The surface covered by the binder is a mixed one: a helix exposes a tyrosine, a leucine and an isoleucine, a following loop extends this nonpolar patch, and lysine and arginine side chains add positive charge. It belongs to a transcriptional regulatory protein from Hyphomicrobiales, annotated as a nodulation competitiveness determinant.

Target sequence: MTNESDTRSAELAELTADIVSAYVSNNPLPVSGLPDVIASVHASLSGLGTPIPPVAEPQTPAVNPKKSVTPDFIICLEDGKKFKSLKRHLSTDFGLTPDAYRAKWNLPHDYPMTAPNYAAQRSQLAKSIGLGRKAEPVAPAKKARKRNVKA

Starting binder, a nanobody: DVQLVESGGGSVQAGGSLRLSCAASGRGFYIVDMAWFRQAPGKEREFVVAINWDDGITSYADSVKGRFTISVDNAKDTVYLQMNSLKPEDTAVYYCAALFESSETQDLKVYWGLGTQVTVSS

Here is the predicted structure of the unmutated complex.
């Protein structure tokens, strides 16, 4: 995964080092206190890295989150559009993972990414072409077993 | 307007290998799942292997596990089935199947290929 902030992170580290170096040149600081000073300077600089800070205001969801899930579709809280499955829309249009979307809107951990009737239809069609609910075991990270209603 | 085109079938002696391809073509659809099935003469169609396109998770029938490997080329919308250590009982017509989702309506539909013959002689 590539992040545009990686370049910014390197610049922030350099600036942090410059400020801390200047500080300790004139202020005695035991080595044990250095990590705190570094963290404080880095945090202060990171706050400046948002030159357009319109994000302080609470965002209003496009619809009431408790009414956003219907049997046949889910209404995206970002834009009010209806989807039978949200994951691709969130990733493509907003760069959000399901977990990030749930966190952003304070949604339950189990808030669905797929409308119930659509999930049932998708599962039935997958079975009709022989997909077992069991996935191949992948190395430890990939399949959490809880991603689907049944494997 | 979606088509599945299989290729790579043929005849091989027991112990040999074949690689099948299934290319999906069309506009306005996303691939959800792709699968291979086979049907030997006088038998019911049998599941072989599938892959979930979104998370890449695969599922194999027990009879082919360890011998067959599914893989994908996302850029070409193509799935491959590498069949190794072939046995005469692997002789069948192999069908590609896919579950597609309309990009406009998210309606779901299953498509099947016409099949490709695999013959394993002893």
């Amino acid at each position: 995964m590539t992040n545009e902030s990686d370049t910014r992170s390197a610049e922030l580290a350099e600036l942090t080092a410059d400020i801390v170096s200047a500080y300790v040149s004139n202020n005695p600081l035991p080595v044990s206190g250095l990590p705190d000073v570094i963290a404080s300077v880095h945090a202060s600089l990171s706050g400046l890295g948002t030159p357009i800070p319109p994000v302080a205001e609470p965002q209003t969801p496009a619809v009431n989150p408790k009414k956003s899930v219907t049997p046949d579709f889910i209404i995206c809280l970002e834009d009010g559009k209806k989807f039978k499955s949200l994951k691709r829309h969130l990733s493509t249009d907003f760069g959000l993972t399901p977990d990030a979307y749930r966190a952003k809107w304070n949604l339950p951990h189990d808030y669905p990414m797929t409308a119930p009737n659509y999930a049932a239809q998708r599962s039935q069609l997958a079975k009709s072409i022989g997909l077992g609910r069991k996935a191949e075991p992948v190395a430890p990270a990939k399949k959490a077993r809880k991603r689907n209603v049944k494997a | 307007d979606v088509q599945l085109v299989e290729s790579g079938g043929g005849s091989v002696q027991a112990g040999g290998s074949l690689r099948l391809s299934c290319a999906a073509s069309g506009r306005g659809f996303y691939i959800v799942d792709m699968a291979w099935f086979r049907q030997a003469p006088g038998k019911e169609r049998e599941f072989v292997v599938a892959i979930n396109w979104d998370d890449g998770i695969t599922s194999y029938a027990d009879s082919v596990k360890g011998r067959f490997t599914i893989s994908v080329d996302n850029a070409k919308d193509t799935v491959y089935l590498q069949m190794n250590s072939l046995k005469p009982e692997d002789t069948a017509v192999y069908y590609c199947a896919a579950l597609f989702e309309s990009s406009e309506t998210q309606d779901l539909k299953v498509y099947w290929g016409l099949g490709t013959q695999v013959t394993v002689s002893s």

Residues are numbered sequentially along each chain, and the nanobody's binding loops are CDR1, CDR2 and CDR3. All structures and binding outcomes here are computed, and none is measured. Each mutant makes swaps in the current lead, the best binder so far, and is compared with it. Swaps carry forward only when the mutant takes the lead.

## Mutant 1: Asp33 and Thr105

This mutant pairs p.Asp33Phe with p.Thr105Trp. Asp33 in CDR1 rests against target Leu131, while Thr105 in CDR3 grazes target Lys84. Predicted binding stays put. Phe33 reaches target Ala126, Ile129 and Leu131, and Trp105 remains marginal. The binder shifts, however, and its Phe47 leaves target Gly130, perhaps cancelling any gain.

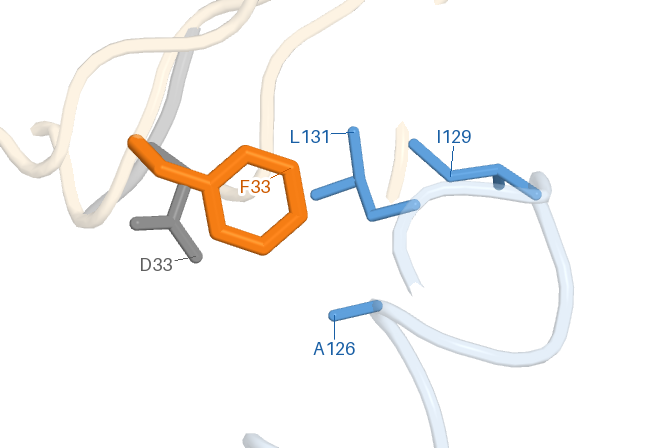
The swap p.Asp33Phe (old side chain gray, new orange) beside target Ala126, Ile129 and Leu131 (blue), with the old binder overlaid on the new pose. Only one of the repeated predictions is pictured each time, with dashes for its possible hydrogen bonds; the description keeps to bonds found in a majority of the models.

## Mutant 2: Ile57 and Ala97

Here p.Ile57Leu alters a CDR2 contact with target Ala135, and p.Ala97Ser a faint CDR3 contact with target Ile129. In terms of binding, the mutant is predicted to be on par with the current lead. Ser97 stays peripheral and Leu57 has no stable partner, suggesting that the Ala135 contact is dispensable.

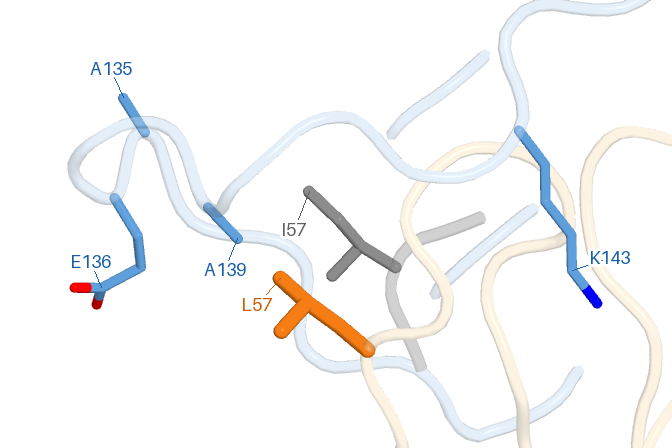
The swap p.Ile57Leu with target Ala135, Glu136, Ala139 and Lys143.

## Mutant 3: Tyr30 and Leu99

The swaps p.Tyr30Leu (CDR1) and p.Leu99Phe (CDR3) replace residues lying against target Arg88 and Leu125, respectively. In short, far worse binding is expected. The model cannot place the mutant reliably. Phenylalanine may crowd the helix, or the arginine may lose a useful aromatic neighbour.

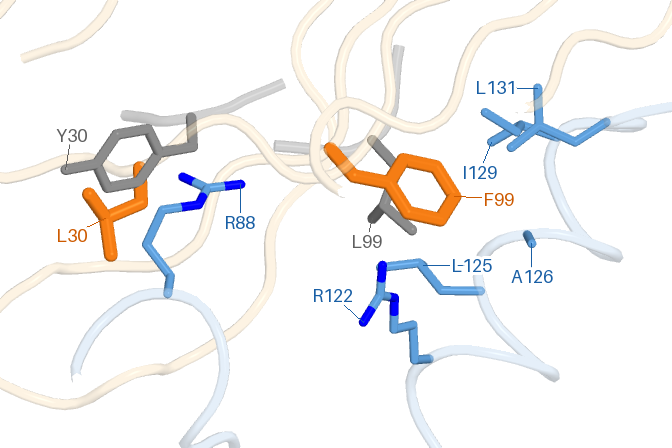
The swaps p.Leu99Phe and p.Tyr30Leu with target Arg88, Arg122, Leu125 and Ile129.

## Mutant 4: Glu101 and Asp107

In CDR3, p.Glu101Leu removes a hydrogen bond to target Tyr118, and p.Asp107Trp a salt bridge to target Lys84. Predicted binding goes down sharply. No dependable pose emerges, but trading two acids for hydrophobic groups plausibly suits this basic region poorly.

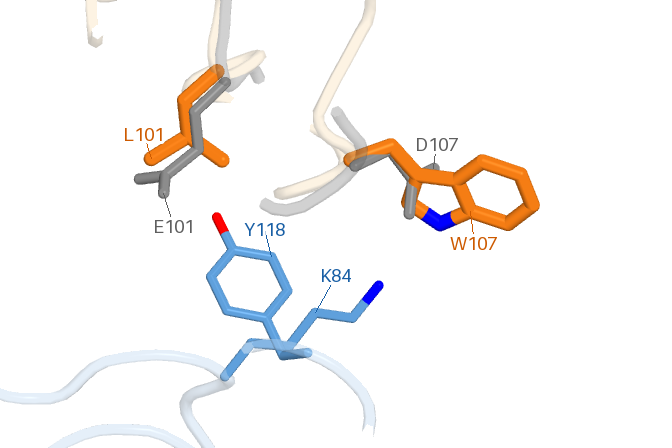
The swaps p.Glu101Leu and p.Asp107Trp, overlaid on the earlier pose, with target Lys84 and Tyr118.

## Mutant 5: Asp55 and Leu108

This mutant combines p.Asp55Ser and p.Leu108Gly. Asp55 in CDR2 merely brushes target Arg147, whereas Leu108 in CDR3 nestles among target Tyr118, Gln121, Arg122 and Leu125. As a binder, it is modelled as far inferior to the current lead. Its placement is uncertain, and the likelier cause is glycine, which has no side chain to fill the leucine's space.

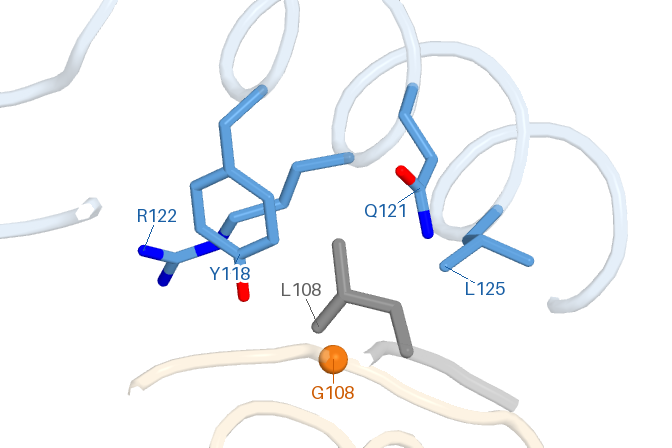
The swap p.Leu108Gly with target Tyr118, Gln121, Arg122 and Leu125.

## Mutant 6: Leu99 and Leu108

With p.Leu99Ser and p.Leu108Ile, both leucines that meet target Leu125 change. In brief, the prediction is worse binding. Ser99 only skims target Ile129 and Ile108 loses target Arg122, although binder Ser59 gains a hydrogen bond to the backbone of target Gly130. Thinner nonpolar coverage of the helix probably outweighs that bond.

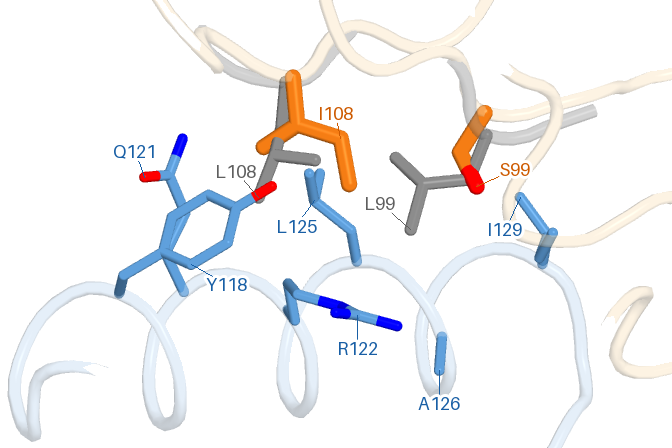
The swaps p.Leu108Ile and p.Leu99Ser with target Tyr118, Arg122, Leu125 and Ile129.

## Mutant 7: Tyr30 and Val110

The swap p.Tyr30Val removes the ring beside target Arg88, while p.Val110Pro changes a CDR3 residue touching target Leu125 and Ile129. Computed binding goes down. The pose is unresolved, so the cause is open: the ring may be missed, or proline may distort the loop's backbone.

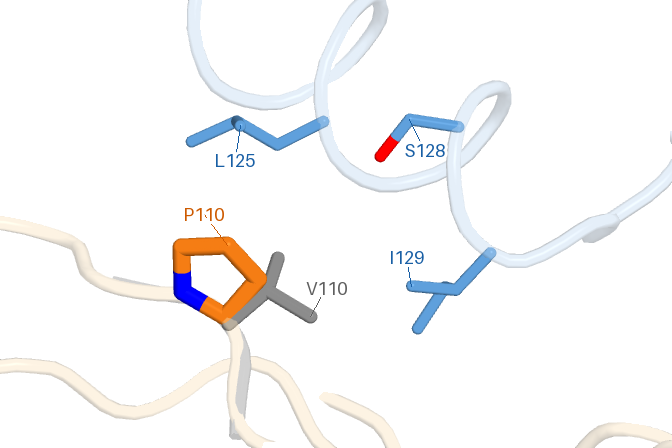
The swap p.Val110Pro, overlaid on the earlier pose, with target Leu125, Ser128 and Ile129.

## Mutant 8: Leu99 and Leu108

The leucines flanking target Leu125 now undergo p.Leu99Tyr and p.Leu108Gly. For binding, the model puts this mutant far below the current lead. It yields no trustworthy pose. Both mutants containing Gly108 fare very poorly, consistent with a need for bulk there, though tyrosine may add its own penalty.

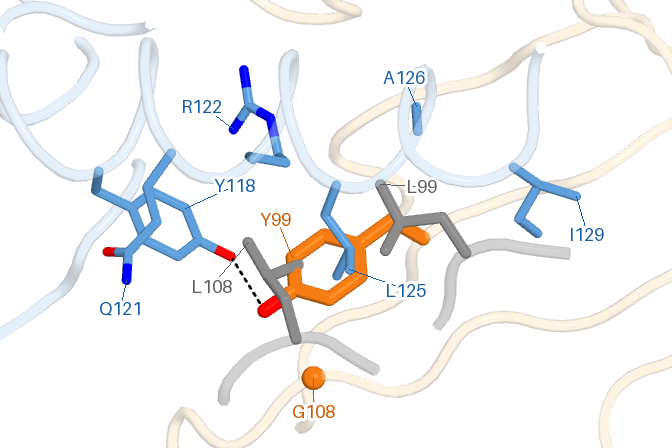
The swaps p.Leu99Tyr and p.Leu108Gly with target Tyr118, Arg122, Leu125 and Ile129.

## Mutant 9: Leu99 and Glu101

Here p.Leu99Val shortens a neighbour of target Leu125, and p.Glu101Tyr replaces the acid bonded to target Tyr118. The short version is much weaker predicted binding. The new contacts cannot be read reliably, but reduced reach and a bulky ring in place of a carboxylate could both contribute.

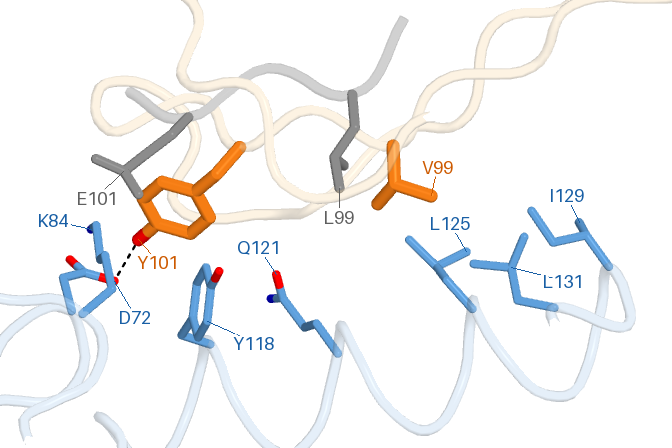
The swaps p.Glu101Tyr and p.Leu99Val with target Lys84, Tyr118, Leu125 and Ile129.

## Mutant 10: Asp55 and Gln106

The swaps are p.Asp55Leu, at the fringe near target Arg147, and p.Gln106Asn. Gln106 in CDR3 lies against target Phe83 and Lys84 and hydrogen-bonds to the backbone of target Lys84 and Ser85, while its own backbone bonds to target Tyr118. Modelled binding falls. No pose is convincing, but asparagine, one carbon shorter, may fail to reach the target backbone.

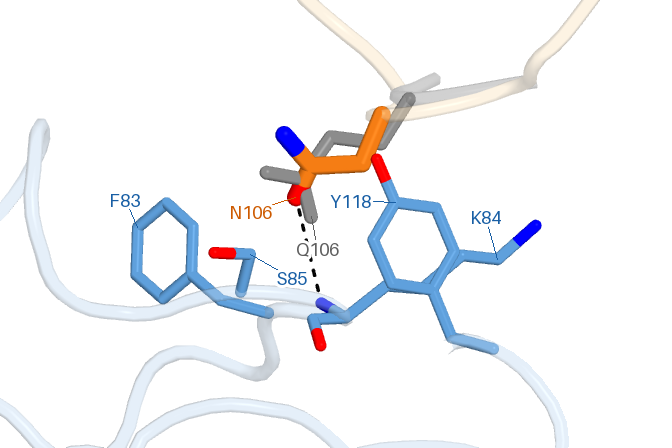
The swap p.Gln106Asn with target Phe83, Lys84, Ser85 and Tyr118.

## Mutant 11: Ser102 and Asp107

In CDR3, p.Ser102Arg changes a residue with no lasting target contact, and p.Asp107Glu lengthens the acid paired with target Lys84. The mutant is expected to bind about as well as the current lead. Neither new residue engages the target steadily, which suggests that this salt bridge is not essential.

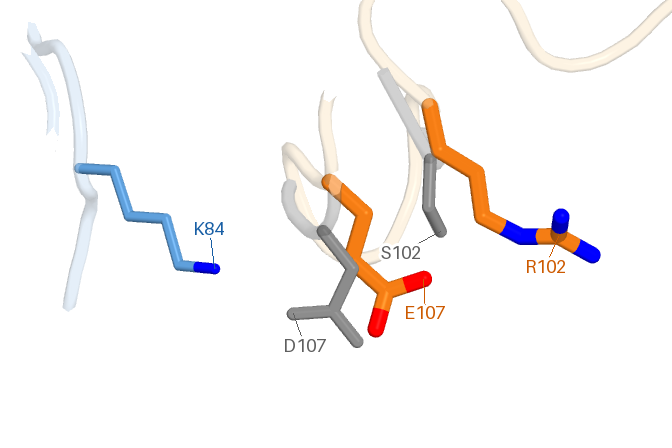
The swaps p.Asp107Glu and p.Ser102Arg with target Lys84.

## Mutant 12: Asn52 and Ser102

This mutant carries p.Asn52Glu and p.Ser102Asp. Asn52 in CDR2 grazes target Arg122, and Ser102 has no regular partner. Put briefly, better binding is predicted, and this becomes the current lead. Glu52 settles against target Leu131, Asp102 stays free, and binder Gln106 loses its backbone bond to target Tyr118. The new packing or added negative charge near a basic surface may help, but neither swap is isolated.

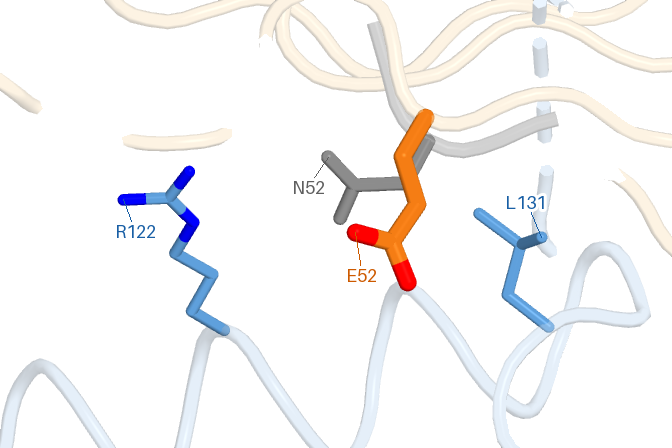
The swap p.Asn52Glu with target Arg122 and Leu131.

## Mutant 13: Asp33 and Val110

The swap p.Asp33Ala removes a charge beside target Leu131, and p.Val110Ile enlarges a neighbour of target Leu125 and Ile129. Predicted binding goes up, and both swaps are kept. Ile110 holds the same partners, while Ala33 lightly touches target Ile129 and Leu131. In the shifted pose, binder Leu99 reaches target Ala126, Ser59 bonds to the backbone of target Gly130, and Gln106 regains target Tyr118. A closer nonpolar fit is a plausible reason.

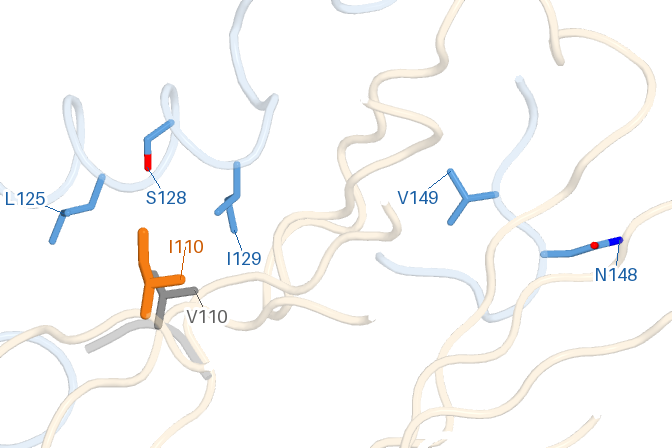
The swap p.Val110Ile with target Leu125, Ser128 and Ile129.

## Mutant 14: Glu52 and Ile110

Here p.Glu52Arg reverses the charge next to target Leu131, and p.Ile110Val restores valine against target Leu125 and Ile129. In predicted binding, the mutant is level with the current lead. Both positions keep their partners, binder Ala50 meets target Gly130, and binder Glu101 gains a salt bridge to target Arg122. Negative charge at position 52 thus seems unnecessary.

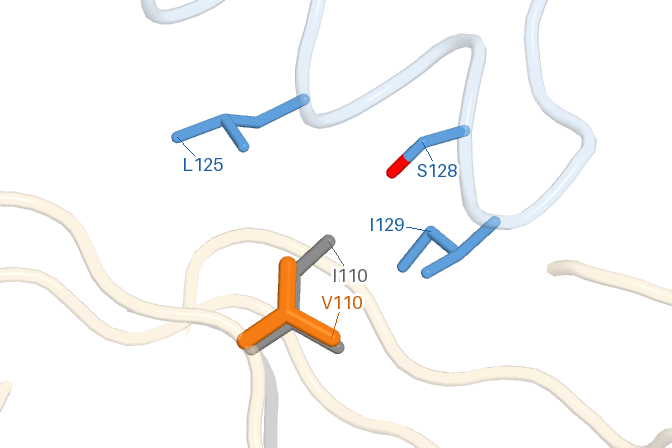
The swap p.Ile110Val with target Leu125, Ser128 and Ile129.

## Mutant 15: Val32 and Phe100

The swaps are p.Val32Leu, at a CDR1 contact with target Arg122, and p.Phe100Ile, at a CDR3 position without stable target contact. In short, the model expects better binding, and the mutant takes the lead. Leu32 still meets target Arg122, Ile100 remains unengaged, and binder Gln106 again loses its bond to target Tyr118. These contacts do not explain the gain.

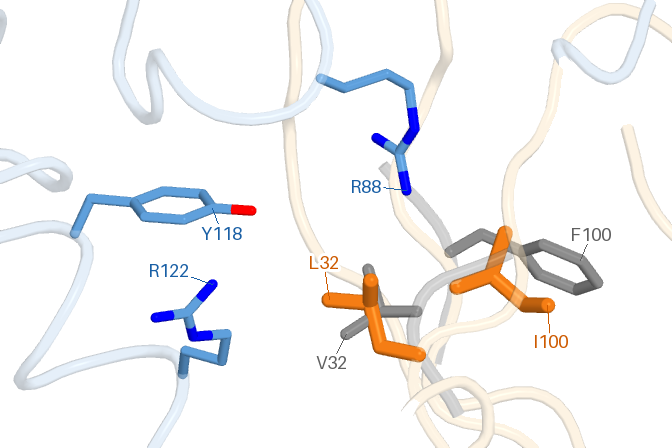
The swaps p.Val32Leu and p.Phe100Ile with target Arg88, Tyr118 and Arg122.

## Mutant 16: Glu101 and Asp107

With p.Glu101Ser and p.Asp107Gly, two acids are removed. Glu101 now forms a salt bridge with target Arg88 besides bonding to target Tyr118, and Asp107 pairs with target Lys84. Computed binding declines. Ser101 keeps the hydrogen bond and binder Gln106 gains contact with target Tyr118, but both salt bridges vanish, which probably accounts for the loss.

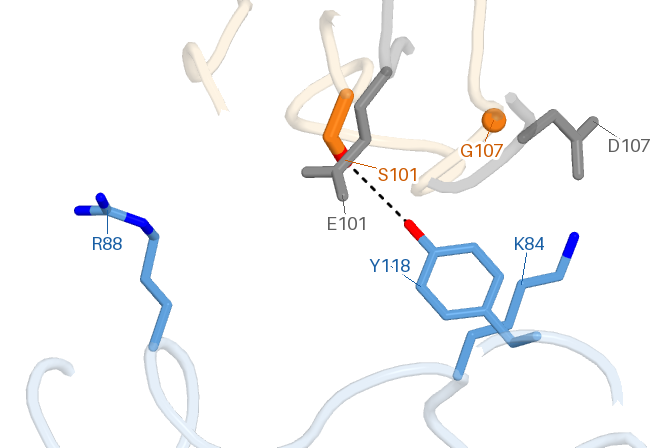
The swaps p.Glu101Ser and p.Asp107Gly with target Lys84, Arg88 and Tyr118.

## Mutant 17: Asp54 and Leu99

This mutant joins p.Asp54Glu, at an unengaged CDR2 position, to p.Leu99Glu, where leucine covers target Leu125 and Ala126. Its predicted binding is far inferior to that of the current lead. No reliable pose results, and the cost of burying a charge against the nonpolar helix face is the likely cause.

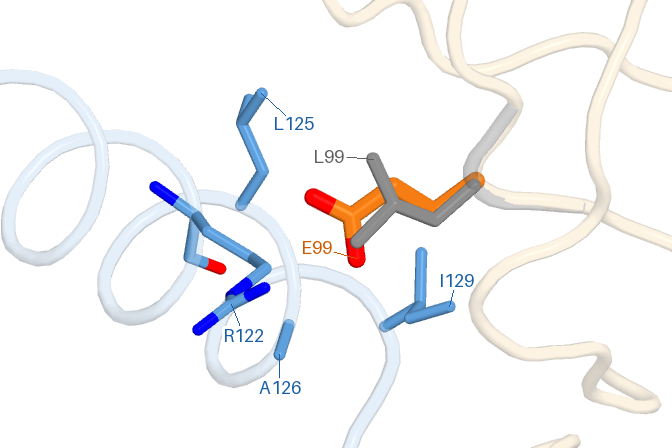
The swap p.Leu99Glu, overlaid on the earlier pose, with target Arg122, Leu125, Ala126 and Ile129.

## Mutant 18: Asp54 and Leu99

The swaps p.Asp54Phe and p.Leu99Val change the same unengaged acid and the leucine over target Leu125 and Ala126. The short version is weaker predicted binding. Phe54 finds no steady partner, while Val99 touches target Leu125 and Ile129 but not Ala126. Valine may fit the helix less well, even though binder Gln106 recovers its bond to target Tyr118.

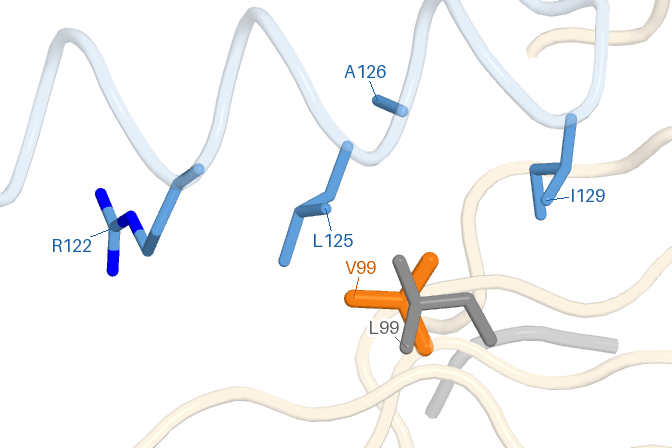
The swap p.Leu99Val with target Arg122, Leu125, Ala126 and Ile129.

## What the target favors

The best design is mutant 15, carrying p.Val32Leu, p.Asp33Ala, p.Asn52Glu, p.Phe100Ile, p.Ser102Asp and p.Val110Ile. It is predicted to bind far better than the start, with moderate confidence in its interface.

Final sequence: DVQLVESGGGSVQAGGSLRLSCAASGRGFYILAMAWFRQAPGKEREFVVAIEWDDGITSYADSVKGRFTISVDNAKDTVYLQMNSLKPEDTAVYYCAALIEDSETQDLKIYWGLGTQVTVSS

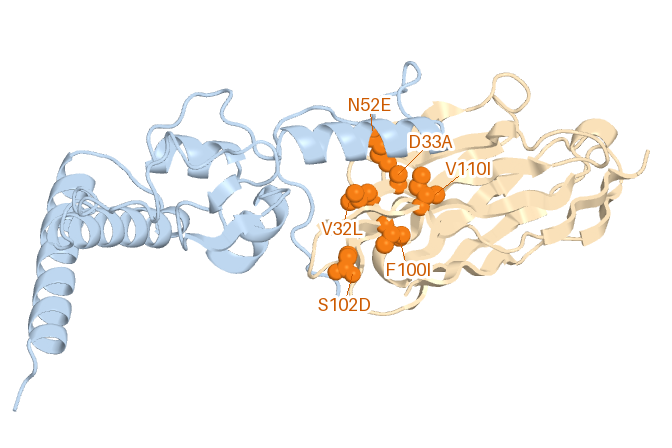
The final complex, with the target pale blue, the binder pale orange and side chains that differ from the start as orange spheres.

Because the swaps come in pairs, preferences at single positions are inferences. The predictions favor aliphatic CDR3 side chains against the target helix around Leu125: leucine at binder positions 99 and 108, and isoleucine or valine at 110. They also favor keeping binder Gln106 for the target backbone at Lys84 and Ser85, and Glu101 for target Arg88 and Tyr118, while the salt bridge from binder Asp107 seems more negotiable.

Around this core, the favored binder sets Tyr30 against target Arg88, Leu32 against target Arg122, and framework Phe37 and Phe47 against target Ile129. A long side chain of either charge at binder position 52 can cover target Leu131. The predictions argue against shorter, aromatic or charged residues at binder position 99, glycine at 108, proline at 110, a shortened amide at 106, losing the ring at 30, and removing the acids at 101 and 107 together.